Side-chain replacements in a minibinder against a YokE-like PH domain

The target is a YokE-like PH domain-containing protein from Sporocytophaga, possibly just one domain of it.

Target sequence: MQTIVNINTRFSEIGYQPNLGKIAFNDLAKSLRSDETILNVVEGAISNTLGVAIATDYRVFYVGVNKHHQPVLEQLIYDDIVGIEVTKSMFVSVELIVQTKSKKEIRLKGCDPERAAEMVELINLLIRENS

Starting binder sequence: MSEEELIDLILDNHNQVSRLKKEKGYEGNEYPPTGKDARAAELQRRINEALEDGDWEEARRLSEELQRVLRA

Modelled complex:
Amino acid sequence: MQTIVNINTRFSEIGYQPNLGKIAFNDLAKSLRSDETILNVVEGAISNTLGVAIATDYRVFYVGVNKHHQPVLEQLIYDDIVGIEVTKSMFVSVELIVQTKSKKEIRLKGCDPERAAEMVELINLLIRENS
Amino acid sequence: MSEEELIDLILDNHNQVSRLKKEKGYEGNEYPPTGKDARAAELQRRINEALEDGDWEEARRLSEELQRVLRA
């Protein structure tokens, strides 16, 4: 379990200024292990939820808010990820597509291209380390 | 406008403003840009506030205005 202060300190260290998904950050902090490290973040939307994908050394979280102003927190361990790729989404953004062992695709749209490229590189590395 | 179209508009605006800030060197300073860039930054701030308050109609209105500013 971690605190909001720990998370915000780590976000600052990796150059991330929080914008989306803040309503769920307390839930994220409670879900993190004390030895769990946030490695990268990418803001975007999954379906009608606005939020941020957060890769740690244990798993990938998605934290956001839906249209009913309700916090959303989802997670996916690296063992369940088969692959990740990026495709062009809009004028200045890309879409991350995560393929899972359940054969479900998870699409994160509206991502910053530089953050998305870093996320793909990171998750591919962590998938190999957990295989 | 559908929910999906609104989400796309919000994200497109968000990323365009972020790119403009990077190109102009604003991210380290946090003070408003001048002219058109100042208007865009103000609108993006207000959109973020509307989303935090759950006011999706206001977020829509401001997002449509921001799109017009960015395309001018």

None of these binders has been made or tested; all structures and binding effects are predictions.

Q: How does changing binder Gln16 to Ala affect predicted binding strength?

A: It is essentially unaffected, so the reference, meaning the best design so far, remains the starting binder. Gln16, in the first helix, rests against target Val92, which alanine hardly reaches. That contact seems dispensable.

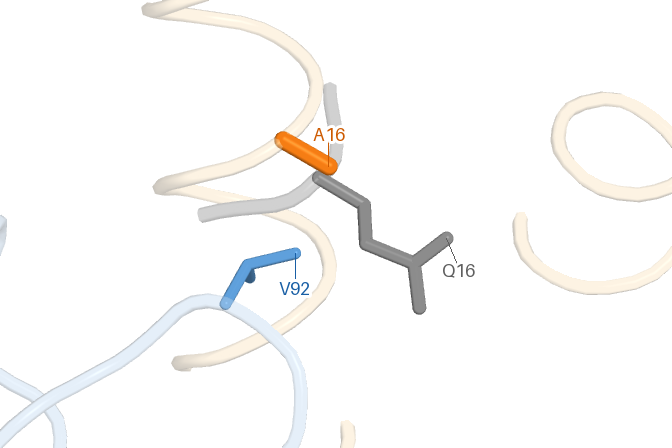
Gln16 to Ala beside target Val92, with the old side chain gray, the new one orange and the target blue. Each close-up shows one of several predicted models, with close polar atoms joined by dashes; the text follows the consensus of the predictions, so the two can differ.

Q: Does binder Gly54 to Gln compromise predicted recognition of the target?

A: Yes, and the reference stays. This loop glycine only grazes target His69, and the variant cannot be placed confidently. The loop may need glycine's backbone freedom, though the contacts do not show this.

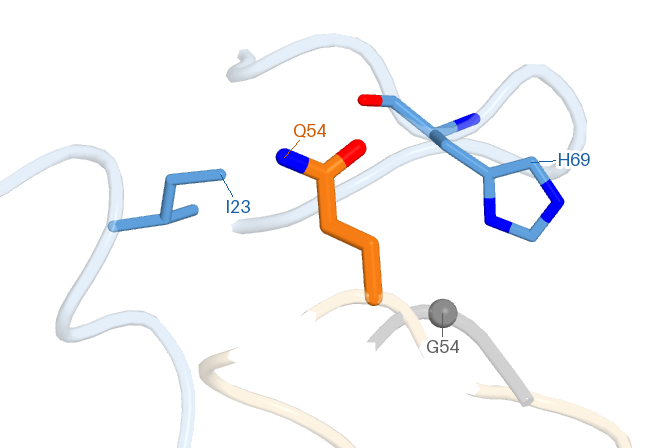
Gly54 to Gln, with target Ile23 and His69.

Q: Is the binder with Ile7 to Thr predicted to be stronger or weaker than the reference?

A: Weaker, so it is dropped. Ile7, in the first helix, lies against target Asn48 and Leu50. Threonine leaves the binding position uncertain, perhaps because a smaller, more polar side chain covers that surface poorly.

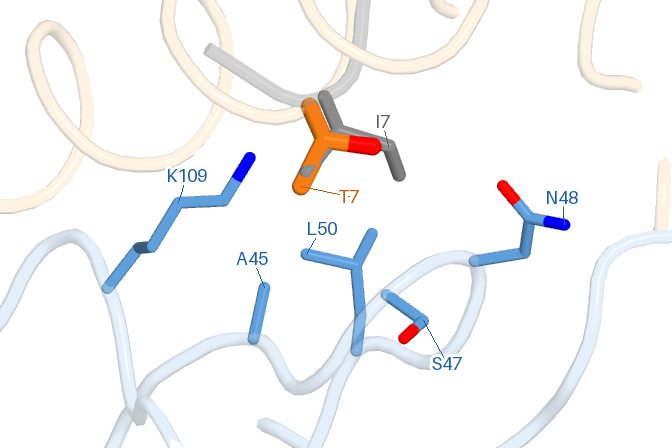
Ile7 to Thr, with target Ala45, Asn48 and Leu50.

Q: Classify binder Asp53 to Gln as enhancing, reducing or neutral for computed affinity.

A: Neutral, and it is not kept. Both side chains, on the second helix, merely brush target His69, so the charge appears unimportant.

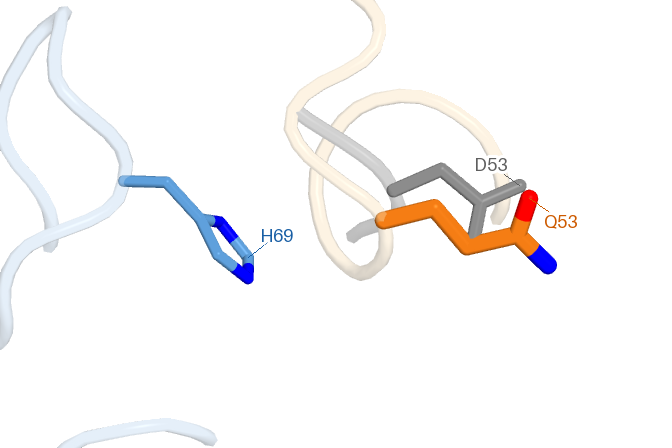
Asp53 to Gln near target His69.

Q: Does Ser18 to Leu make this a better binder in the predictions?

A: Yes, and the variant becomes the reference. Ser18, in the first helix, has no lasting target contact, whereas leucine reaches target Asp112. Binder Asn15 also settles against target Ser93. The larger side chain probably fills unused space.

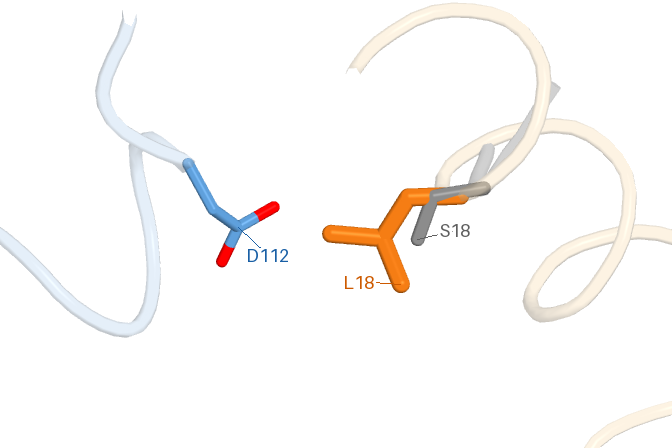
Ser18 to Leu beside target Asp112.

Q: Should I expect binder His14 to Lys to boost binding?

A: Yes, a boost is predicted, and Lys14 is carried forward. Histidine touches target Asn19 and hydrogen-bonds to target Glu43. Lysine lies along target Asn19, Leu20 and Glu43 and forms a salt bridge with the last, so its length and positive charge likely both help. Some contacts elsewhere fade, while binder Asp12 gains hydrogen bonds to the backbone of target Val92 and Ser93.

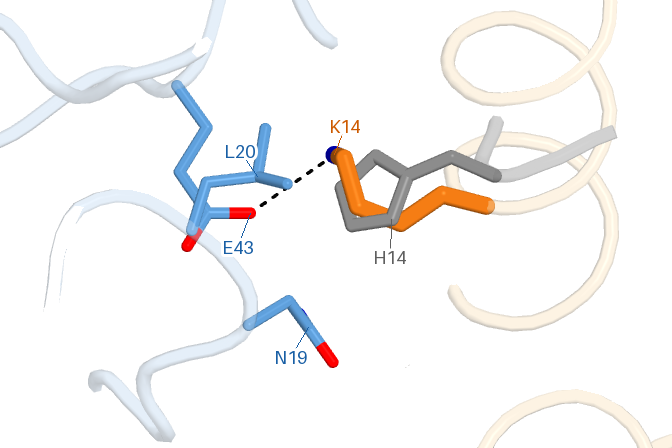
His14 to Lys, with target Asn19, Leu20 and Glu43.

Q: Identify the impact of binder Lys22 to Tyr on modelled binding strength.

A: It falls sharply, and Lys22 stays. From the first helix, lysine forms salt bridges with target Asp112 and Glu114. Tyrosine contacts both, plus target Val92 and Pro113, and hydrogen-bonds to Asp112, but it is uncharged. The binder shifts, and its Glu4 and Asp8 lose their salt bridges to target Lys109. Extra packing apparently cannot replace the charge pairing.

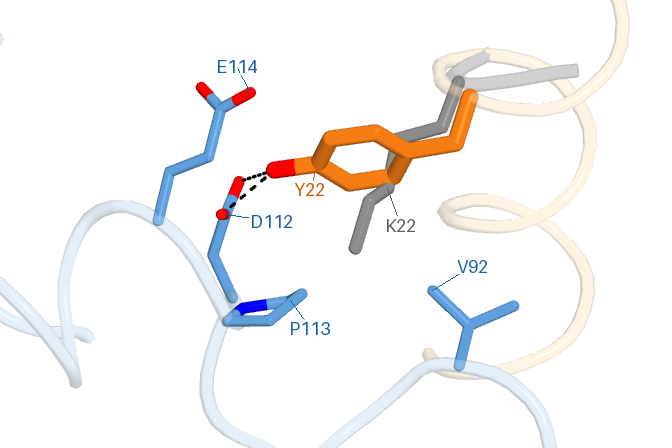
Lys22 to Tyr, with the old binder overlaid on the new pose, near target Val92, Asp112, Pro113 and Glu114.

Q: Does binder Leu11 to Ser compromise predicted recognition?

A: Yes, severely, and the replacement is discarded. Leu11, in the first helix, nestles against target Gly44, Ala45, Leu50 and Gly110. Small, polar serine scarcely reaches this patch, and binder Asp12 loses its hydrogen bonds to target Val92 and Ser93. Leucine looks like a hydrophobic anchor.

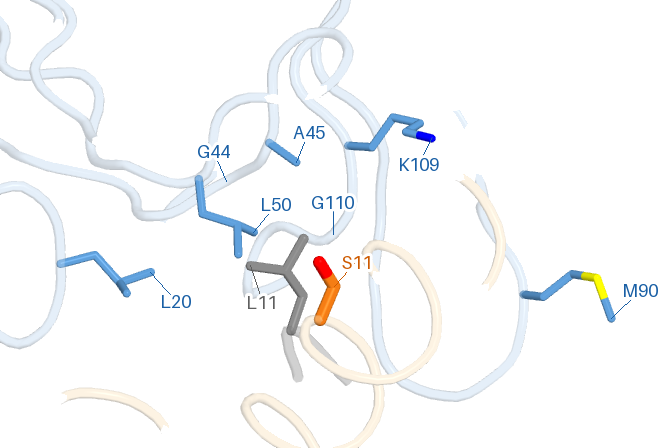
Leu11 to Ser, with target Gly44, Ala45, Leu50 and Gly110.

Q: Which better describes the binder with Gln44 to Leu: stronger than the reference, or weaker?

A: Neither; it is predicted to bind equivalently, and the reference holds. Gln44, in the second helix, just skims target Asn19, and leucine makes no consistent contact. Binder Leu18 and Lys22 lose contacts with target Asp112, without evident cost.

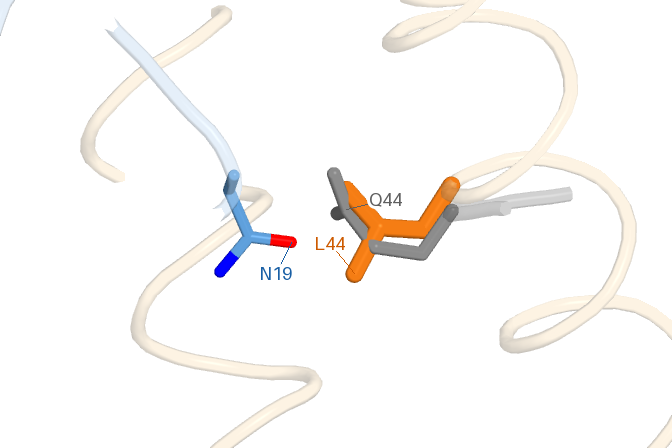
Gln44 to Leu near target Asn19.

Q: Classify binder Glu4 to Met as enhancing, reducing or neutral for predicted affinity.

A: Neutral, so Glu4 remains. Early in the first helix, a salt bridge to target Lys109 gives way to packing against target Ser47. The two may be of similar worth, or neither may matter much.

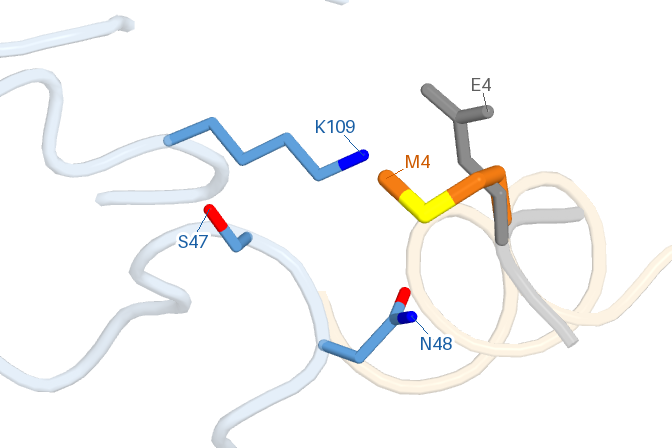
Glu4 to Met, with target Ser47 and Lys109.

Q: Does Lys22 to Arg make this a better binder, as modelled?

A: Yes, and it joins the reference. Arginine keeps the salt bridges to target Asp112 and Glu114 and adds packing against Glu114. Its broad, charged tip seems to suit this acidic pair, despite coming close to the like charge of target Arg115.

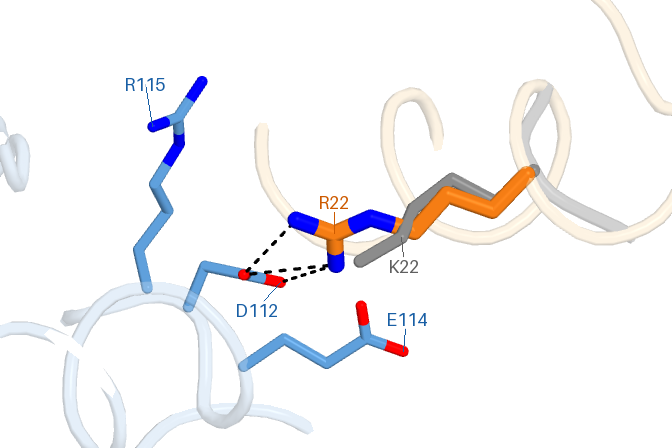
Lys22 to Arg, with target Asp112, Glu114 and Arg115.

Q: Should I expect binder Leu11 to His to boost binding?

A: No, expect a steep decline, so Leu11 stays. Histidine still touches target Gly44, Leu50 and Gly110, but not Lys109, and binder Lys14 loses contact with target Asn19 and Leu20. Together with the serine result, this suggests that the patch needs nonpolar bulk of the right shape.

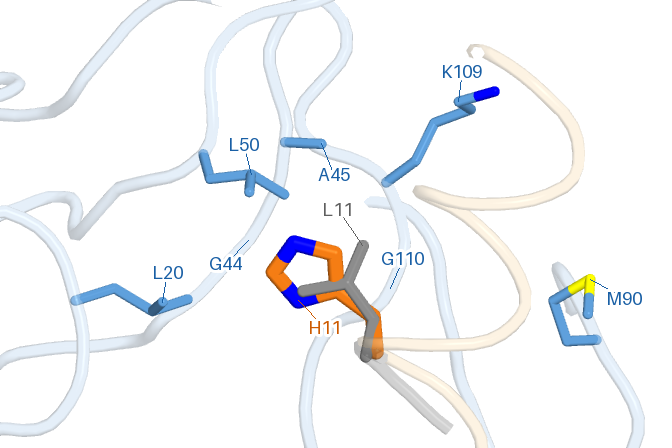
Leu11 to His, with target Gly44, Leu50, Lys109 and Gly110.

Q: What does binder Gly28 to Glu do to computed binding strength?

A: It increases it, giving a new reference. This loop glycine is only in slight contact with target Gln17. Glutamate hydrogen-bonds to that residue's backbone and forms a salt bridge with target Arg115. Binder Asn29 also comes to rest on Gln17, while binder Lys21 loses its hydrogen bond there. The acid may help by offsetting the positive charge near binder Arg22.

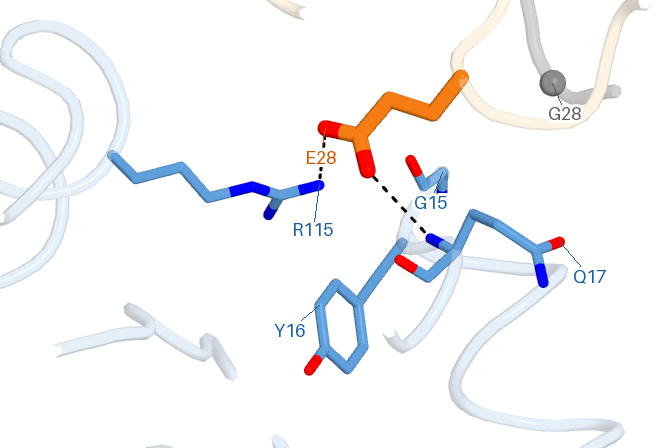
Gly28 to Glu, with the old binder overlaid on the new pose, near target Gln17 and Arg115.

Q: Does binder Ile10 to Trp compromise modelled recognition?

A: Yes, greatly, and it is dropped. Ile10, in the first helix, hardly meets target Leu50. Tryptophan spreads over target Leu20, Gly44, Ala45, Leu50 and Gly110, but the binder moves, and its Glu4 and Asp8 lose their salt bridges to target Lys109. The large ring probably crowds the patch that binder Leu11 uses.

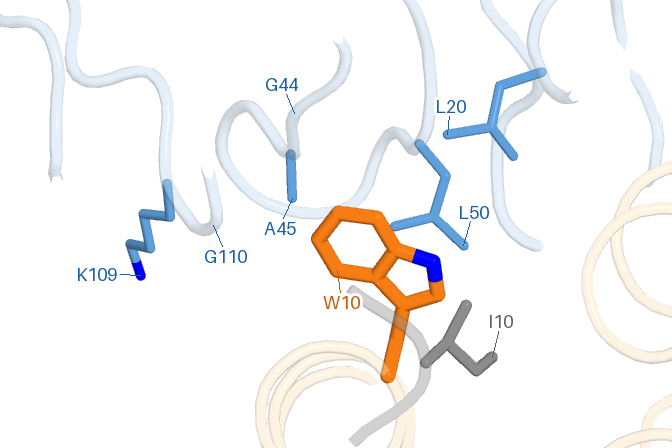
Ile10 to Trp, with target Leu20, Gly44, Ala45, Leu50 and Gly110.

Q: Is the binder with Glu3 to Tyr expected to be stronger or weaker than the reference?

A: Neither, so the reference is unchanged. Glu3, at the start of the first helix, now only grazes target Asn48 and Lys67. Tyrosine lies against both and hydrogen-bonds to their backbones. However, binder Asp12 loses contacts with target Phe91 and Ser93, which may cancel the gain.

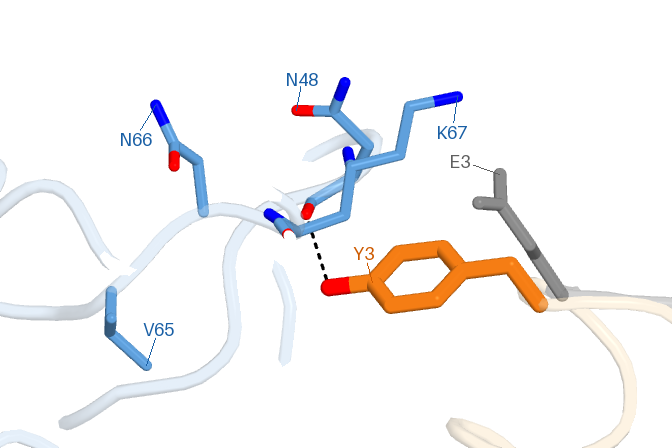
Glu3 to Tyr, with target Asn48 and Lys67.

Q: Classify binder Arg22 to Asn as enhancing, reducing or neutral for predicted affinity.

A: Strongly reducing, and it is not kept. Short, neutral asparagine gives up the salt bridges to target Asp112 and Glu114 and finds no stable contact in their place.

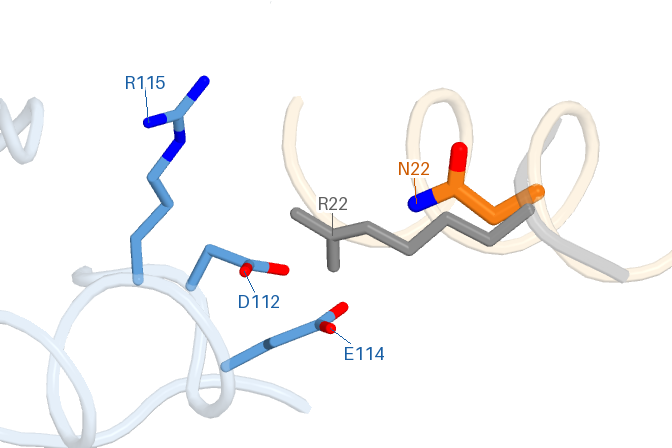
Arg22 to Asn, with target Asp112, Glu114 and Arg115.

Q: Does Arg22 to His make this a better binder in the predictions?

A: No, a worse one, and Arg22 stays. Histidine, shorter and mostly uncharged, only brushes target Glu114 and forms neither salt bridge. Every variant at this position points to a need for both reach and positive charge.

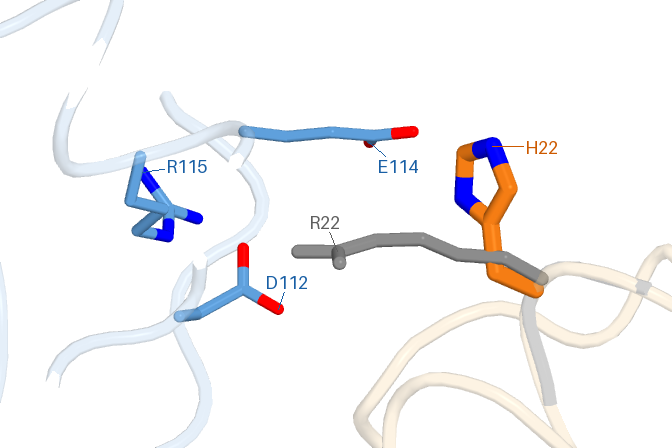
Arg22 to His, with target Asp112, Glu114 and Arg115.

The best design carries Ser18 to Leu, His14 to Lys, Lys22 to Arg and Gly28 to Glu. It is predicted to bind far better than the starting binder, with a confidently modelled interface.

Final binder sequence: MSEEELIDLILDNKNQVLRLKREKGYEENEYPPTGKDARAAELQRRINEALEDGDWEEARRLSEELQRVLRA

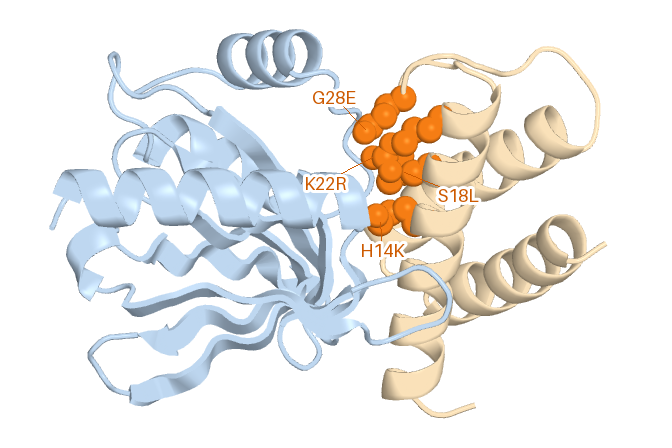
The final complex, with the target pale blue, the binder pale orange and the side chains that differ from the start as orange spheres.

Against this target, the predictions favor an interface carried mainly by the binder's first helix. Its nonpolar center is Leu11, on the target patch around Gly44, Leu50 and Gly110, supported by binder Ile7 near target Asn48. Leucine at binder position 18 adds packing against target Asp112. Matched charges surround this center: lysine at binder position 14 for target Glu43, arginine at 22 for target Asp112 and Glu114, and glutamate at loop position 28 for target Arg115.

The replacements tried at binder positions 3, 4, 16, 44 and 53 make little predicted difference. The predictions argue against polar side chains at 7 or 11, uncharged ones at 22, a bulky ring at 10, and glutamine in place of Gly54. Added contacts alone are a poor guide, since both large rings that shift the binder are predicted to weaken binding greatly.